# Building a minibinder against a Treponema META domain

A phenylalanine sits in a loop of the META domain-containing protein from Treponema phagedenis, facing the sheet of an 85-residue minibinder. Structures and outcomes alike are computed here, so every statement about binding rests on predicted complexes rather than measurements.

Target: MKKYQCIMFSMVLIPLVLGSCRSTGQYTDSKVKKISSFETDFTQNIWLLAGYRSEQGFIPLEPEHGSFGKIKFESDGKFSATSGVNLGNGSWKKGKKVSENLYALSLGTIGVTRMAAENEISAKFDSDFFTLLGKTAYIQFEADGFKLLDEKQEQLLYFIFSQNNAIW

Starting binder: EEFNVDNPKSIKVFLAPSKFKNGIPAYEAIFMIKDENGKRVAVEILFSEKDLPKFKEILKVKNKKEREKLAKKTLKLFLERSKKQ

Modelled complex:
Amino acid sequence: MKKYQCIMFSMVLIPLVLGSCRSTGQYTDSKVKKISSFETDFTQNIWLLAGYRSEQGFIPLEPEHGSFGKIKFESDGKFSATSGVNLGNGSWKKGKKVSENLYALSLGTIGVTRMAAENEISAKFDSDFFTLLGKTAYIQFEADGFKLLDEKQEQLLYFIFSQNNAIW
Amino acid sequence: EEFNVDNPKSIKVFLAPSKFKNGIPAYEAIFMIKDENGKRVAVEILFSEKDLPKFKEILKVKNKKEREKLAKKTLKLFLERSKKQ
């Protein structure tokens, strides 16, 4: 498959090159299985929130929440996360292996911006997201991503793999 | 790891503000897809304000099955456009 350079550009309206042709330092080889681990994809991807703990139990993220969740772990021990409203930054450290695909994970203090949400639903989600993130004590890797777990190993957040198709 | 939009079991769409690499304001559509085996993946499409109505149209559809149908069609259209470049 061909790594492609976008295109002559007369500017803004020209679509950008899609790196998913296997060659832009990420997913040029579409045969790579999406198995998360510290050693393979953990610091190579942006992870998208698929579910979170609520008062009604663990629930999937739904469009009517008006927001989304992302997290990026860097190889230098930093991470950033967003609720769609605020941006949070902190440090991370791999801990002891507890069992297959389950590790202790330490997150440092999370510095969060103080942007106002557009509505009460997004404001609550923003608050809940960073509160849950701050309770992280373990990570459990899954076939499609990972779960962050609290000190009792109960599920806080579930993140899944993102295919970054930066188009337009 | 291949991604196949042709027959997802379910699909959700999220919209978010974003930026192009050069800092110009943009939007992001996040398509969260579940396949027949229960495996999940997200596909992100970065776009300018001119395309925002197309993605907002999806979120206005109340019926879940019709919304998913429109989401699948929209995702396929944009992915096909990027392949032609």

Initially, the binder's first two strands cover that residue, Phe68, and the target's nearby Leu48 and Leu61–Pro63. Its third strand pairs with the target's Phe161 and Gln163 through backbone hydrogen bonds. Each variant is made from, and compared with, the best design so far.

## The target's C-terminal tail

As for K39W/F47W/K50W, the binder ends up with far worse predicted binding. Previously, binder Lys39 grazes target Asp144, Phe47 rests on target Trp168, and Lys50 has no stable partner. The variant cannot be placed reliably. The added bulk or lost charges may be responsible, but no swap can be singled out, and none is kept.

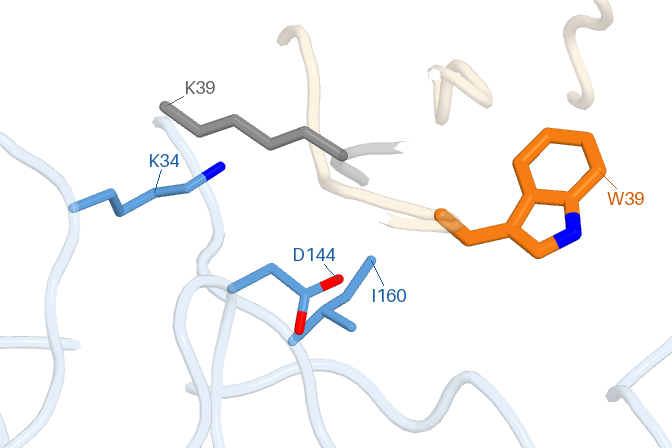
K39W is overlaid on the earlier pose near target Lys34, Asp144 and Ile160, with the old side chain gray, the new one orange and target residues blue. Dashes in these pictures mark polar contacts in a single prediction; the discussion ignores those that don't recur across predictions.

Bearing F78Y, the binder is predicted to bind with roughly unchanged strength. Phe78, in its second helix, lies against target Trp168. Tyrosine loses this contact, while binder Phe3 reaches target Asp144 in a shifted pose. The helix contact may be dispensable, or simply offset. Phe78 stays.

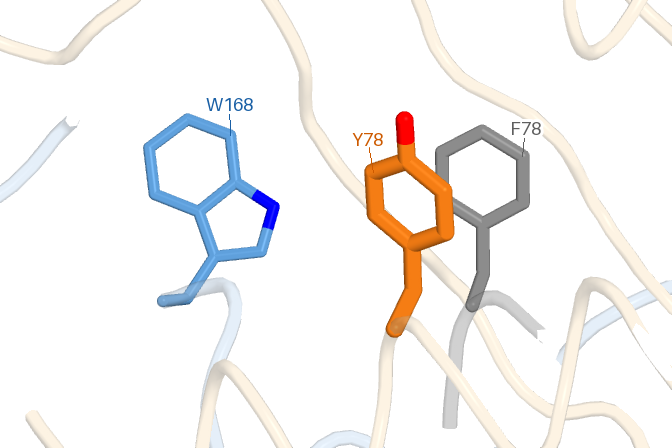
F78Y is shown with target Trp168.

Predicted binding strength for F20Y is higher than for the best design so far. Binder Phe20, in the first strand, only brushes target Trp168, and tyrosine makes no consistent contact, so local chemistry does not explain the gain. The pose shifts, bringing binder Glu2 and Phe3 against target Lys31 and Val32, which may contribute. Tyr20 is carried forward.

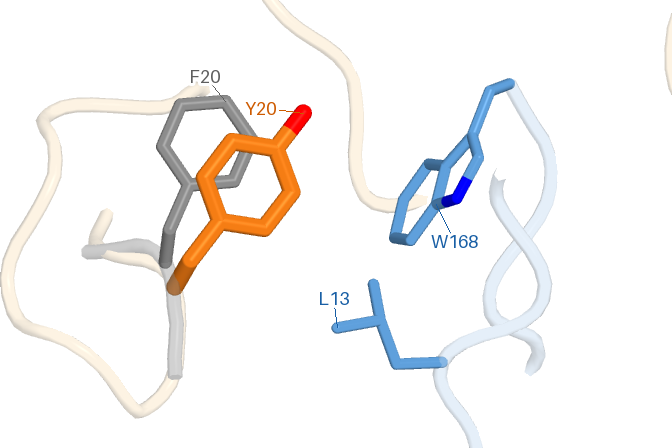
F20Y is shown with target Leu13 and Trp168.

## The paired strands and their surroundings

Modeling suggests that, upon E44Y/L59F, the binder loses affinity. Glu44, in its third strand, forms a salt bridge with target Lys70 and hydrogen bonds with target Ser162, Gln163 and Asn165. Tyr44 instead meets target Lys31, Lys33, Phe161 and Gln163 in a different pose. Binder position 59 loses its faint contact with target Pro63. Removing a well-paired carboxylate is a plausible cause, though the swaps are not separated. Both are dropped.

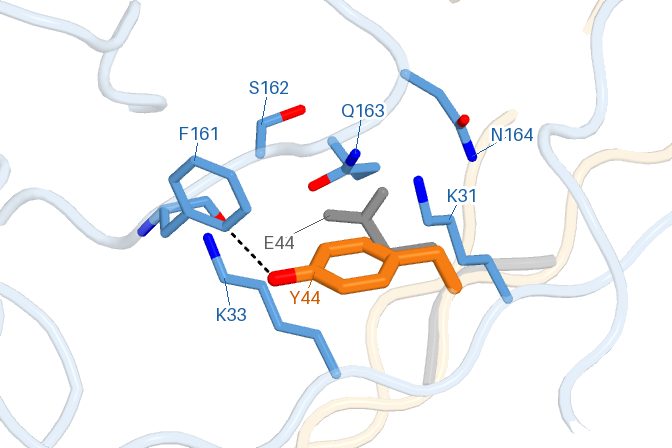
E44Y is shown near target Lys31, Lys33, Phe161 and Gln163, with the old binder overlaid on the new pose.

With N4D/F14Y, the binder is expected to bind far less strongly. Beforehand, its Asn4 skims target Ser30 and its Phe14 lies across target Leu61, Glu62 and Pro63. No dependable pose emerges afterward. A hydroxyl might be hard to accommodate in that packed spot, but the new aspartate could also be responsible. Neither is retained.

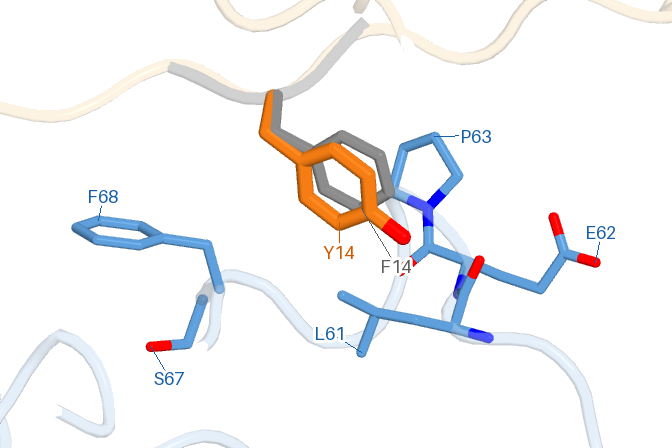
F14Y is overlaid on the earlier pose beside target Leu61, Glu62, Pro63 and Phe68.

As for R40M/V41I, both in the third strand, the binder ends up binding better in the prediction. Met40 keeps arginine's backbone hydrogen bond to target Asp144 and its contact with Ile160, and adds target Ala50. An uncharged, flexible chain plausibly suits this nonpolar patch. Binder Ile41 stays on target Phe161 but, unlike valine, misses Val32. Both swaps are kept.

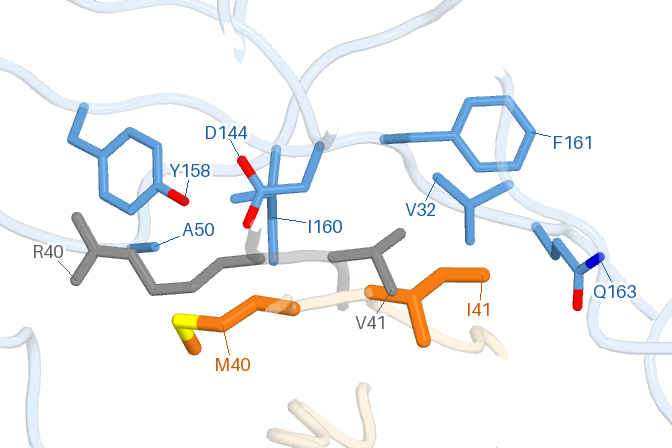
R40M/V41I is shown with target Ala50, Asp144, Ile160 and Phe161.

Bearing M40R, the binder is predicted to bind less strongly. The restored arginine still bonds to target Asp144 through its backbone and touches Ile160, but trades target Ala50 for Tyr158. Because binder Ile41 remains, this comparison isolates a preference for methionine, perhaps because arginine brings a charge here without forming a salt bridge. Met40 stays.

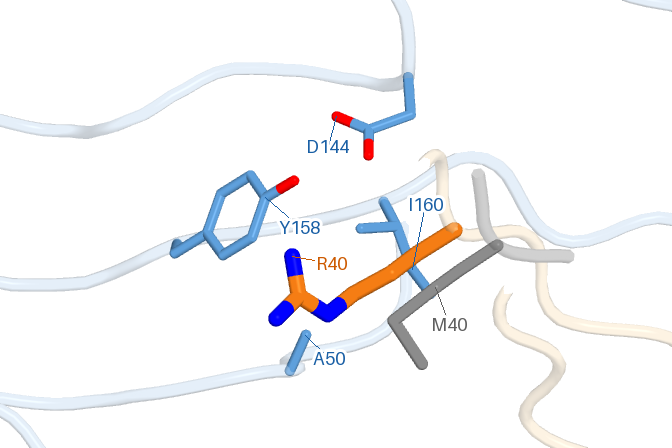
M40R is shown with target Ala50, Asp144, Tyr158 and Ile160.

Computed binding strength for K50Y/L52M is about level with the best design so far. Binder Lys50, in the first helix, grazes target Trp168, but Tyr50 has no lasting partner, and neither residue at position 52 has one. Elsewhere, binder Ser18 gains a hydrogen bond to target Ile167 as Tyr20 loses one it has acquired. These helix positions seem peripheral, and the swaps are left behind.

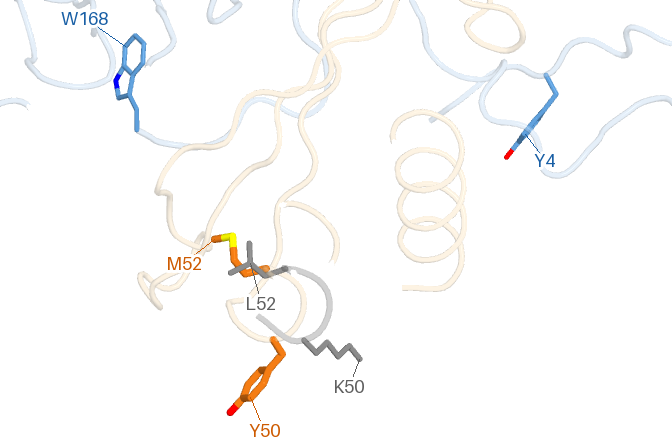
K50Y/L52M is shown with target Tyr4 and Trp168.

## The sheet facing target Phe68

Modeling suggests that, upon A16Q/I30A, the binder gains affinity. Its Ala16 simply touches target Phe68, whereas Gln16 also hydrogen-bonds to that residue's backbone. On the neighboring binder strand, Ala30 keeps Phe68 but gives up isoleucine's contact with target Leu48. Binder Glu28 now leans on Phe68 too. Shrinking one side chain may make room for the other, although their contributions are not separated. Both go forward.

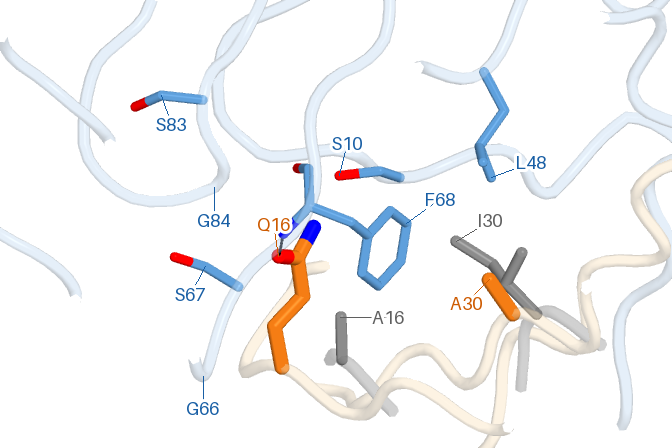
A16Q/I30A is shown with target Leu48, Ser67 and Phe68.

With F14L/M32I/D35G, the binder is expected to bind more strongly. Its Leu14 covers the same target residues as phenylalanine, Leu61–Pro63 and Phe68, so an aromatic ring appears unnecessary. Binder position 32 moves from target Ala50 to Leu48, a natural hydrophobic partner for isoleucine. Position 35 has no regular contact before or after. A closer fit of the branched side chains could explain the gain, but credit belongs to the set, which is adopted.

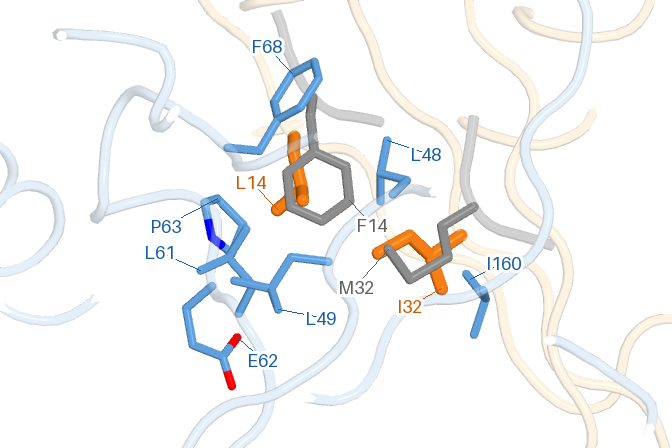
F14L and M32I are shown with target Leu48, Leu61, Glu62, Pro63 and Phe68.

As for E1Q/E28I, the binder ends up with worse predicted binding. Its first residue has no stable contact either way. Binder Ile28 still rests on target Phe68 and adds Ala166, but cannot replace glutamate's salt bridge to target Lys70. The extra nonpolar contact may not repay the lost charge pair. Both swaps are discarded.

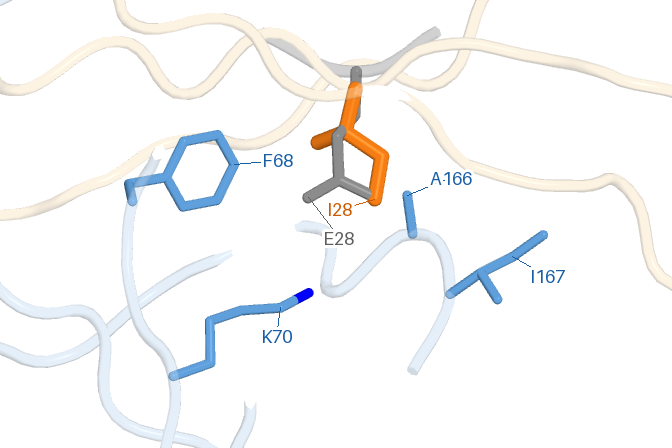
E28I is shown with target Phe68, Lys70 and Ala166.

## The binder's N-terminal loop and the sheet

Bearing E1Q alone, the binder is predicted to bind about as strongly as before. Its Gln1 just brushes target Lys33, where glutamate has no consistent partner. This points to E28I as the cause of the preceding loss. Glu1 remains.

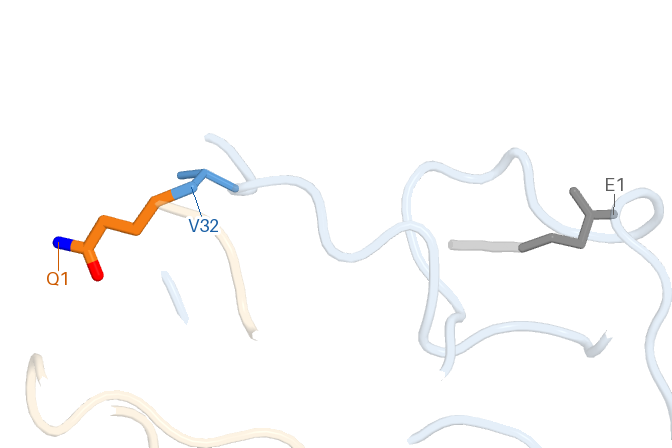
E1Q is shown near target Val32, with the old binder overlaid on the new pose.

Predicted binding strength for F3W/A30I is far lower than for the best design so far. Binder Trp3 settles on target Lys33, whereas phenylalanine has no steady partner at this stage. Binder position 30 leaves target Phe68 for Leu48, while Leu14 loses target Leu61 and Glu62, and Gln16 loses Ser67. Restoring isoleucine may crowd the remodeled sheet, but tryptophan could also displace the binder. Neither is kept.

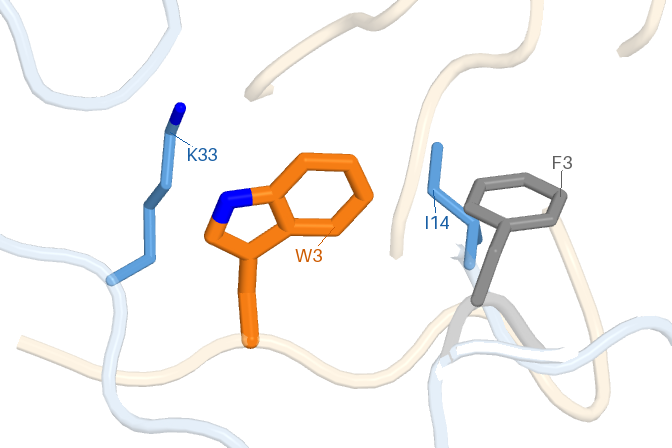
F3W is shown near target Ile14 and Lys33, with the old binder overlaid on the new pose.

Modeling suggests that, upon E1K/I41D, the binder loses much of its affinity. Position 1 again lacks a stable partner. Binder Ile41 sits against target Phe161 and Gln163, but aspartate only skims Ile160 and Phe161, and binder Ala42 loses Ile160. A short, charged side chain suits this hydrophobic surface poorly, making I41D the likelier cause, though it is not tested alone. Both are dropped.

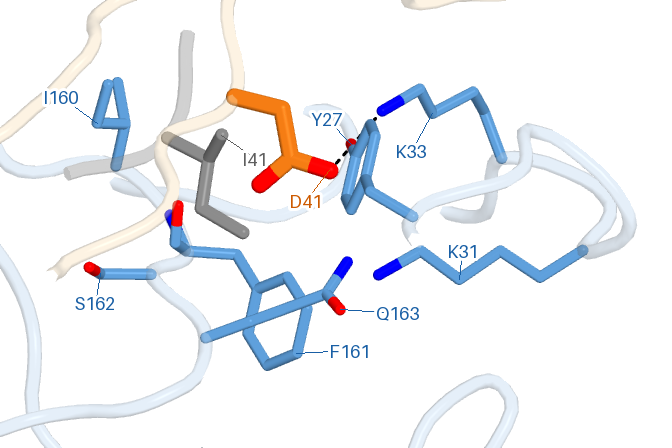
I41D is shown with target Ile160, Phe161 and Gln163.

With E2Q, the binder is expected to bind about as strongly. Its Glu2 touches and hydrogen-bonds to target Ser30, and glutamine keeps neither contact. Binder Tyr20 regains target Ile167 and Trp168, while Glu44 loses side-chain contact with Asn165. These changes may balance out. Glu2 stays.

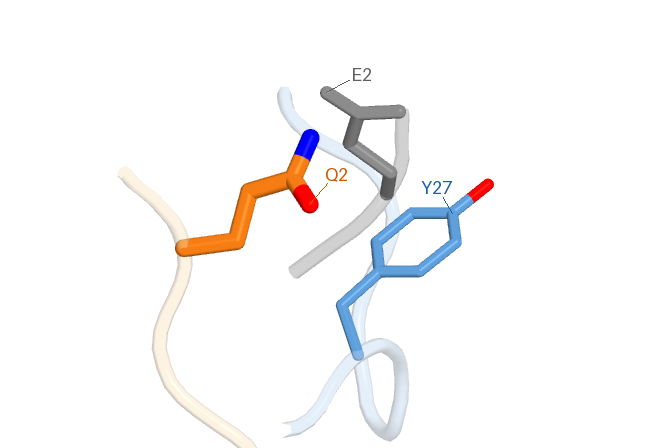
E2Q is shown with target Tyr27.

## What this target wants

The best design overall carries F14L/A16Q/F20Y/I30A/M32I/D35G/R40M/V41I. It has a confidently modeled interface and is predicted to bind far better than the starting design.

Final binder: EEFNVDNPKSIKVLLQPSKYKNGIPAYEAAFIIKGENGKMIAVEILFSEKDLPKFKEILKVKNKKEREKLAKKTLKLFLERSKKQ

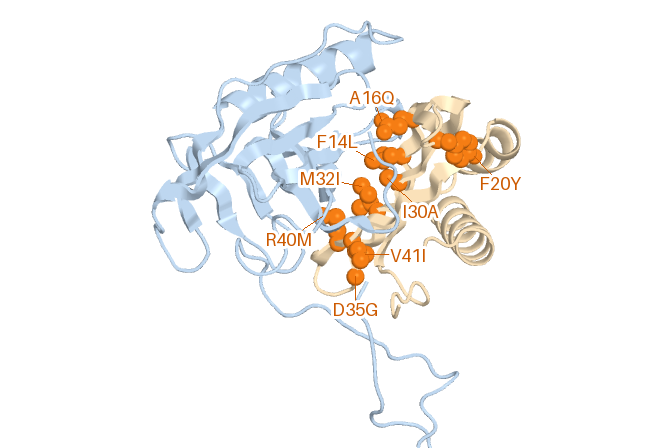
The final complex is shown with the target pale blue, the binder pale orange and side chains that differ from the start as orange spheres.

The predictions favor a third binder strand that pairs, through Ala42 and Glu44, with the target's Phe161–Gln163 backbone. Alongside it, they favor hydrophobic side chains: binder Met40 on target Tyr158 and Ile160, and binder Ile41 on target Phe161.

Around target Phe68, the favored binder combination is an aliphatic Leu14, a hydrogen-bonding Gln16 and a small Ala30, with Ile32 covering target Leu48. Binder Glu28 and Glu44 supply negative charge for target Lys70, and binder Lys12 pairs with target Glu62. Tyr20 is favored for reasons its contacts leave unclear.

The predictions argue against arginine at binder position 40 and against losing Glu28. With less certainty, because the swaps come in groups, they also discourage aspartate at 41, tyrosine at 14 or 44, renewed bulk at 30 and added tryptophans. Conservative swaps at binder positions 1, 2 and 78 make little predicted difference.